The target was a DUF600 domain-containing protein from Pseudomonadota. Its site combined a helical face, a stretch of β-sheet and the neighbouring loops, and the binder was a 119-residue nanobody. All structures and binding outcomes here were predictions from modelled interfaces, not measurements.

Target sequence: MTPEIEALYPEIGQELLNALPSDFRQAWATAELLDDVSGTEVFYQTQQNEYFHIYDGLDDLDDLIFNLREQFKSLKQDVWSTITVWLNEEGRFSIDFGYEDVSDLGTAGARRKDWIKKNIGEHAKINYE

Starting nanobody: QVQLVESGGGLVQAGGTLKLSCAASGSVSDIRAMAWYRQAPGKQRELVASIFFNGRTVYADSVKGRFTISKDNAENTLYLRMNSLKPEDTAVYYCKANDVKGVESTQYWGQGTQVTVSS

Here is the predicted structure of the unmutated complex.
């Protein structure tokens, strides 16, 4: 890994943290990246075990994720198409990359549903907005 | 790669005050969050408070308003000021650090310091 890529990981973690309420228990940022197009969304769990979704106001986080992928592209190595960033109230942190084909916009809803099932849980009641 | 050494524990009467310290050494520039945990005999280790490198803090409900977590970045030392101590605060207190060097954080633990609050 280059110093440029490694410097982005803590910045991404910081911008995810900046988006969260003070009572969060854990949170996820996820994005699908296709060519020059990206879109980042955030899900978080509160201390009351409620789940919420953040869709707007994530420009800084989105820019960092896009730049991270641009760094991977410049190395001509594994060019991931999906990213999941996880952070909890204790400061534990992880990033997971995926390589699936995200070019079919007609299946985007199914991919999002599958992502929620895998990462949060099939029966989680998520409060959108 | 990161060593954590706690100090400042001891015996205190209920209502008293203690200040715990945790000195960090080694690869400290990669640390992005630090925390205090405690473990009473026969109980699970629980989070007391955490602090992120940007100064944001999280507290367990049982200590809010009584305990204050802080960090001296120049000395790489984490503090826990404990006011209005209760017998239920009796535990071994552990310092923890989380780094961010790659895609998964690494956790580092101190050896703990005993806090005993007599009624």
């Amino acid at each position: 890994m280059t110093p440029e890529i490694e410097a982005l990981y803590p910045e991404i973690g910081q911008e995810l943290l900046n988006a969260l309420p003070s009572d969060f228990r854990q949170a996820w940022a996820t994005a699908e990246l296709l060519d020059d197009v990206s879109g980042t969304e955030v899900f978080y769990q509160t201390q009351q075990n409620e789940y919420f979704h953040i869709y707007d106001g994530l420009d800084d986080l989105d820019d960092l994720i896009f730049n991270l992928r641009e760094q991977f592209k410049s190395l001509k190595q594994d060019v991931w198409s999906t990213i999941t960033v996880w952070l909890n109230e204790e400061g534990r942190f992880s990033i997971d990359f995926g390589y699936e084909d995200v070019s079919d916009l007609g299946t985007a809803g199914a991919r999002r549903k599958d992502w929620i099932k895998k990462n949060i849980g099939e029966h989680a009641k998520i409060n959108y907005e | 790669q990161v060593q954590l050494v706690e100090s400042g524990g001891g015996l205190v009467q209920a209502g008293g005050t203690l200040k715990l310290s945790c000195a960090a050494s080694g690869s400290v520039s990669d640390i992005r969050a630090m925390a205090w945990y405690r473990q009473a005999p026969g109980k699970q280790r629980e989070l007391v408070a955490s602090i992120f490198f940007n100064g944001r803090t999280v507290y367990a409900d049982s200590v809010k308003g009584r305990f204050t977590i802080s960090k001296d970045n120049a000395e790489n030392t984490l503090y826990l000021r404990m006011n209005s101590l209760k017998p239920e605060d009796t535990a071994v207190y552990y310092c923890k650090a989380n780094d961010v060097k790659g895609v998964e954080s690494t956790q580092y633990w101190g050896q703990g310091t005993q806090v005993t609050v007599s009624s």

Numbering runs sequentially along each chain, not by an antibody scheme. In the starting model, the nanobody's CDR3 paired backbone to backbone with target F93 and I95 and rested against target Y9 and P10. CDR2 covered the surface around target L17 and F24, while the framework met the target loop carrying E89 and E90.

With V58→L in CDR2, the target was predicted to be engaged far worse than by the starting design. The valine had only grazed target S22 and E89, yet the mutant could not be placed reliably. Its contacts therefore offered no explanation, though losing the β-branch may have mattered.

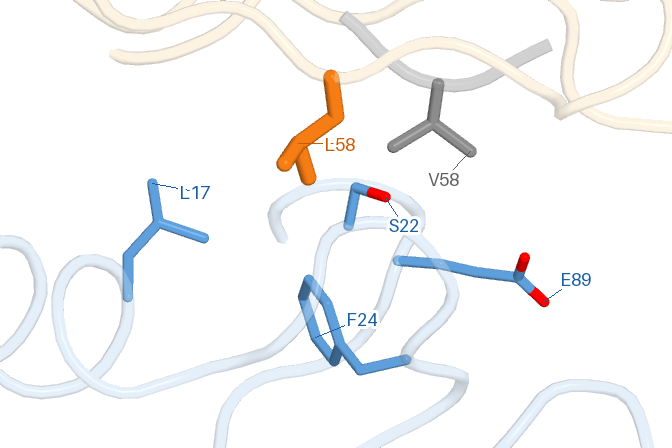
V58→L beside target S22, F24 and E89, with the old side chain gray, the new one orange and target residues blue. The close-ups each come from a single predicted structure, whose polar contacts are dashed; the text counts only contacts that most of the models share.

R56→A, also in CDR2, appeared to compromise predicted binding. The arginine had lain against target L17 and hydrogen-bonded to the backbone of L17, L20 and P21. The mutant gave no dependable pose, perhaps because a methyl group was too small to reach that surface.

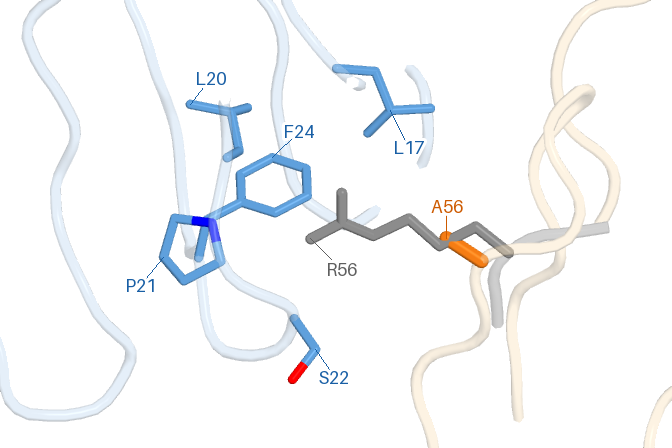
R56→A beside target L17, L20, P21 and S22.

As for R32→I in CDR1, modelled binding improved, and this mutant became the running best. Arginine had rested on target P10, whereas isoleucine settled over G13. A glycine leaves a shallow hollow on a helix, which probably suited a compact hydrophobic group. Nearby, binder F53 gained contact with target L17, although binder N54 left target Q14.

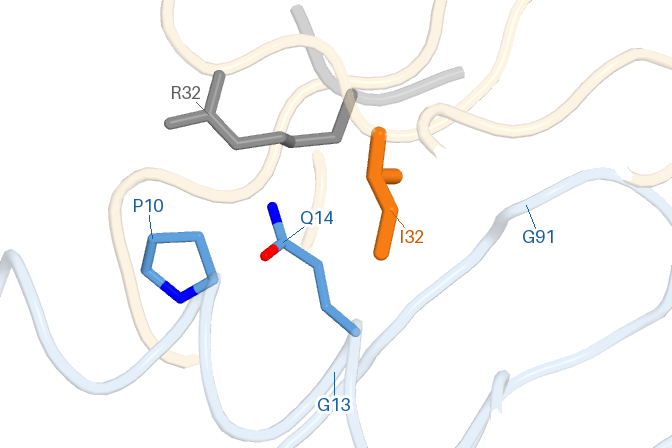
R32→I beside target P10, G13 and Q14.

Applied to the running best, R56→I favored binding in the model and was kept. Isoleucine gave up the hydrogen bonds to target L20 and P21 but stayed against S22, while binder V58 and V103 picked up target E89 and F97, respectively. Taken with the alanine result, this suggested that the position needed nonpolar bulk more than hydrogen bonds.

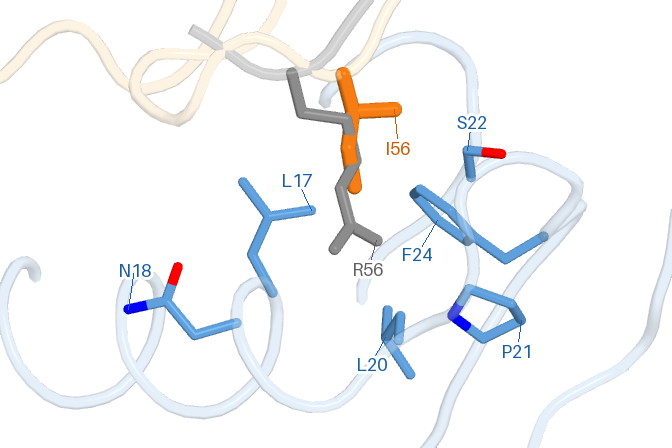
R56→I beside target L20, P21, S22 and F24.

The V103→P mutant, in CDR3, was predicted to bind tighter than the running best and replaced it. Proline retained the contact with target Y9 and the backbone hydrogen bond with I95, which its carbonyl could still accept. Packing against target I95 and F97 was lost, while binder E104 met target S94. The ring may have stiffened the loop in a shape suited to strand pairing.

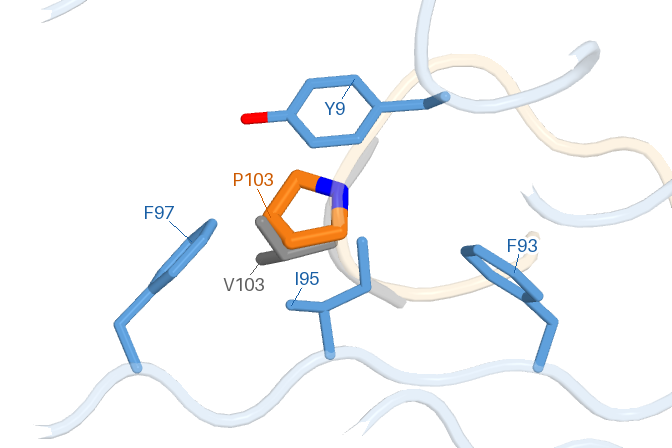
V103→P beside target Y9, F93, I95 and F97.

With V100→I in CDR3, the modelled target was engaged about as well as by the running best, so valine stayed. Both side chains sat against target Y9, P10 and F93, and the extra carbon apparently found nothing more to cover.

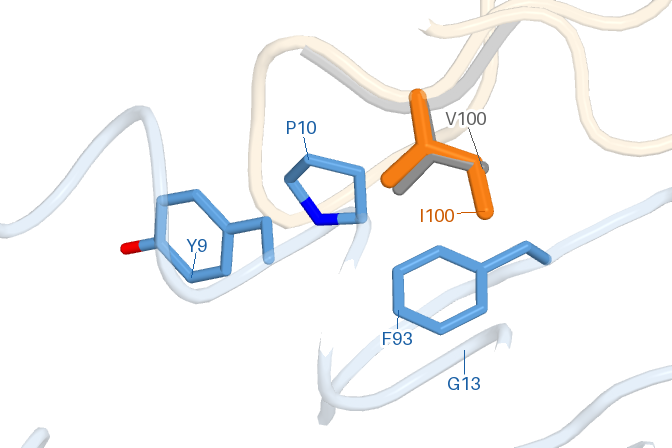
V100→I beside target Y9, P10 and F93.

In the calculations, F52→I in CDR2 appeared to compromise binding severely. The phenyl ring had spanned target L17, F24, E89 and G91, but isoleucine reached only the first two. Hydrophobicity alone seemed insufficient where a broad, flat ring had bridged the helix and the opposite loop.

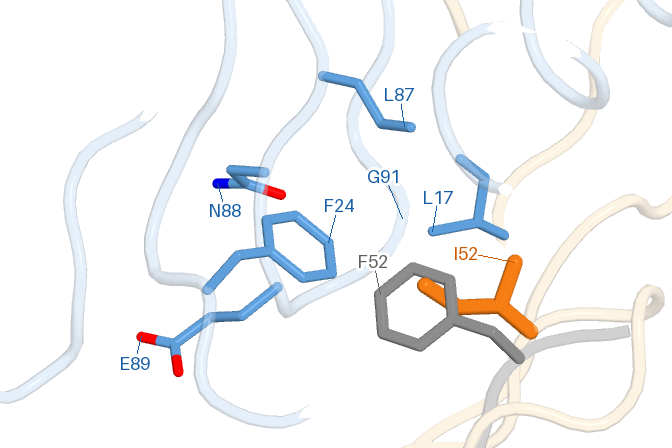
F52→I beside target L17, F24, E89 and G91.

When it came to I32→H, predicted binding suffered badly. In the running best, isoleucine lay against target G13 and L87. Histidine exchanged those contacts for a hydrogen bond to the backbone of target G91, presumably a poor return for uncovering a nonpolar hollow.

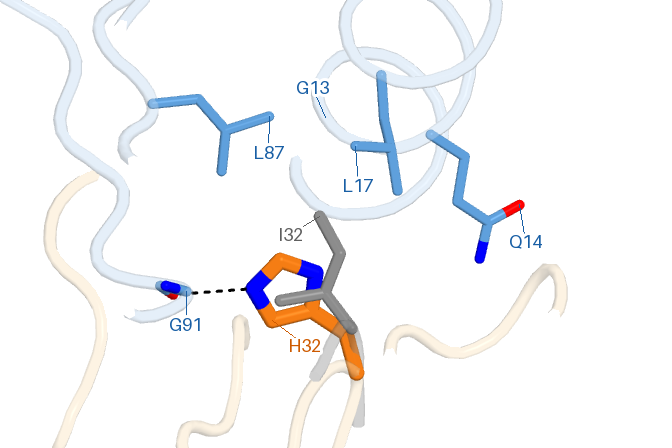
I32→H beside target G13, L17, L87 and G91.

Applied together, N54→L + S105→R strongly disfavored binding in the model. In CDR2, N54 had touched target L17 and hydrogen-bonded to N18. In CDR3, S105 had held the backbone of target F93 through both its main chain and its hydroxyl. Arginine could have crowded that pairing, but the mutant had no trustworthy pose, and this comparison could not separate the edits.

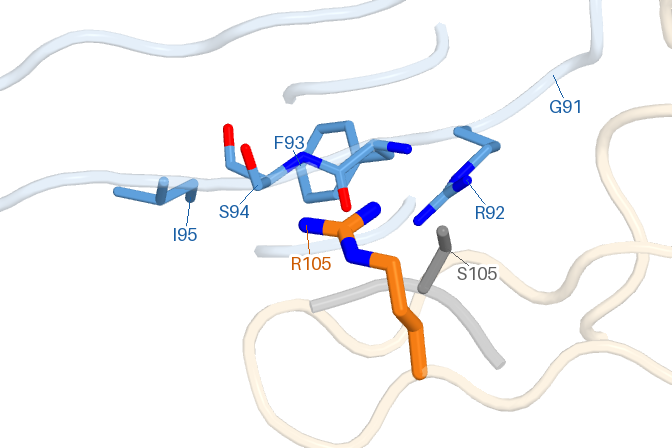
S105→R beside target R92, F93 and S94, with the mutant laid onto the earlier design's pose.

The N98→A mutant, in CDR3, was expected to bind about the same as the running best and was not adopted. Alanine still lay against target G91 but lost the hydrogen bond to its backbone, suggesting that this bond contributed little.

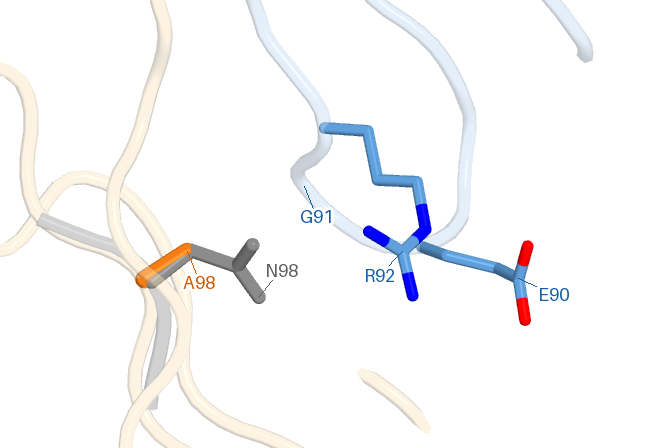
N98→A beside target E90, G91 and R92.

With I56→V in place, predicted engagement was worse than for the running best. Isoleucine by then touched both target S22 and F24, while the shorter valine reached only S22. Again, sufficient reach seemed to matter at this position.

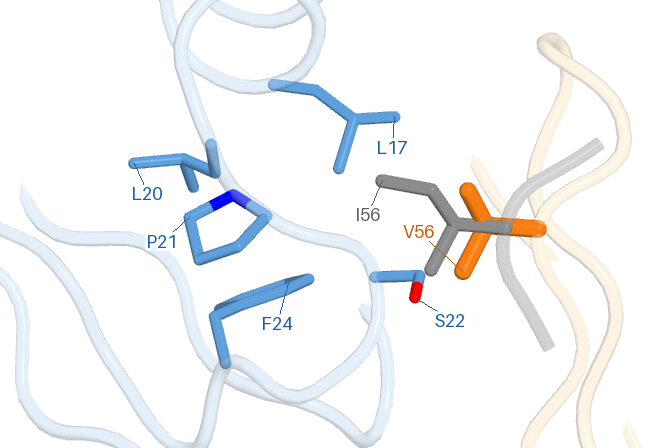
I56→V beside target S22 and F24.

N54→L alone appeared to compromise computed binding heavily. Leucine moved onto target Q14, abandoning L17 and the hydrogen bond to N18. Binder F53 and I56 also lost their respective contacts with target L17 and F24, so the asparagine probably helped seat CDR2 as a whole. This edit could have accounted for the earlier double mutant's result, leaving the effect of S105→R unknown.

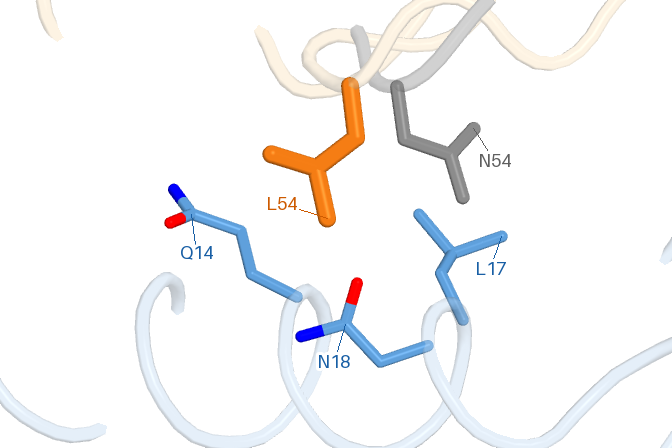
N54→L beside target Q14, L17 and N18.

In the case of G102→S in CDR3, modelled binding suffered. Both residues only brushed target Y9 and F93, so the contacts did not explain it. The turn may have needed backbone angles that glycine adopts more easily.

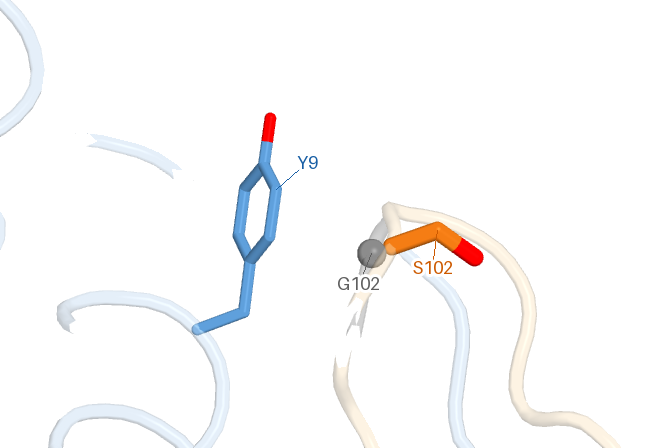
G102→S beside target Y9.

Introduced into the running best, I32→V strongly disfavored predicted binding. Valine lost the packing on target G13 and L87 and merely skimmed Q14, while binder N54 came off target L17. Being one carbon shorter apparently left the hollow unfilled.

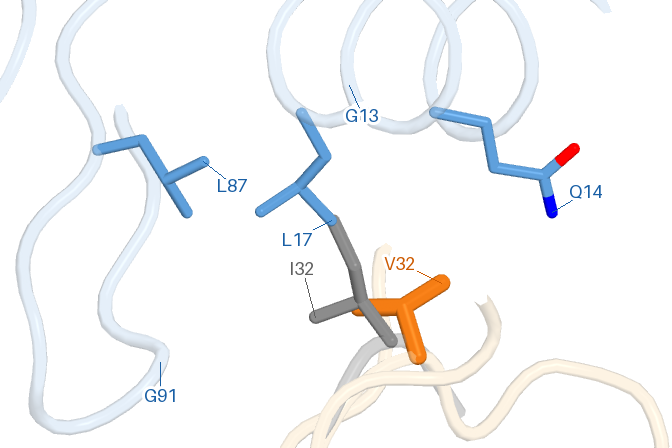
I32→V beside target G13, Q14, L17 and L87.

Set against the running best, the K101→Y mutant in CDR3 was computed to bind far more weakly. Lysine had hardly met target E6 and Y9, whereas tyrosine lay against E6 and hydrogen-bonded to it. Those added contacts did not explain the loss, although removing a positive charge near an acidic residue might have contributed.

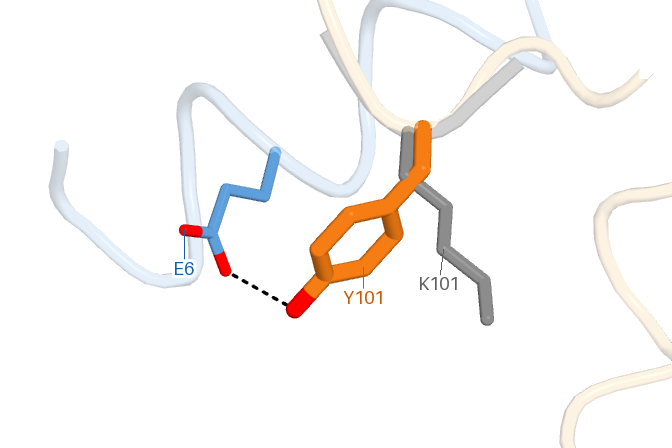
K101→Y beside target E6.

With V58→I + Q107→D in place, the target was predicted to be engaged better than by the running best, and both edits were carried forward. Isoleucine kept the contact with target E89 and added F24, while preserving the β-branch that leucine had lacked. Binder Y37 also gained packing on target E90. In CDR3, aspartate made as little contact with target R92 as glutamine had, though the opposite charges might have attracted. Neither edit was tested alone, so neither could take the credit.

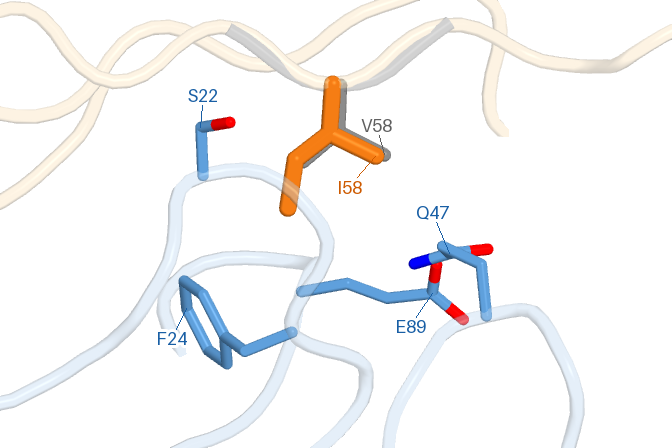
V58→I beside target S22, F24, Q47 and E89.

E104→G in CDR3 appeared to weaken modelled binding. Glutamate had rested on target S94, which glycine scarcely reached. More distant packing also went, that of binder D30, Y37 and L47 on target P10, E90 and E89, respectively. A more flexible strand may have let the whole nanobody shift.

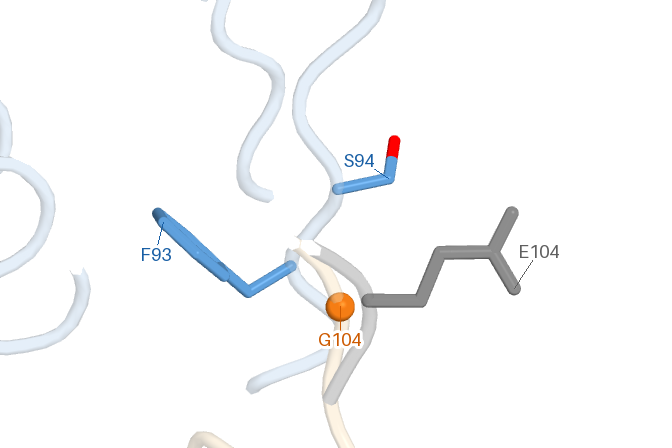
E104→G beside target F93 and S94.

The best design overall carried R32→I + R56→I + V58→I + V103→P + Q107→D. It was predicted to bind far better than the start, with a confidently modelled interface.

Final nanobody: QVQLVESGGGLVQAGGTLKLSCAASGSVSDIIAMAWYRQAPGKQRELVASIFFNGITIYADSVKGRFTISKDNAENTLYLRMNSLKPEDTAVYYCKANDVKGPESTDYWGQGTQVTVSS

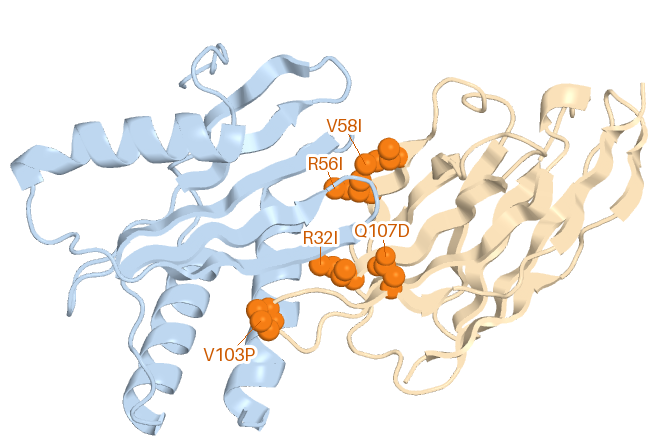
The final complex, with the target pale blue, the binder pale orange and side chains that differ from the start as orange spheres.

For this target, the predictions favored closely fitted hydrophobic side chains around the helix and its adjoining loop. That meant isoleucine at binder position 32 over target G13, phenylalanine at 52 bridging target L17 and F24 to E89 and G91, and isoleucine at 56 reaching target F24. Isoleucine at 58 was favored in company with aspartate at 107, and position 54 did better with an asparagine able to hydrogen-bond to target N18. Along the sheet, the favored design paired binder P103 and S105 with target I95 and F93 and covered target Y9 and P10 with V100, while binder Y37, S50 and K96, never varied, hydrogen-bonded to the target's E89–E90 loop.

The models tolerated alanine at binder position 98 and isoleucine at 100. They argued against smaller side chains at 32 and 56, polar ones at 32, isoleucine in place of the ring at 52, and leucine at 54 or 58. In CDR3, they disfavored trading K101 for tyrosine, G102 for serine or E104 for glycine, even though those residues made little direct contact with the target.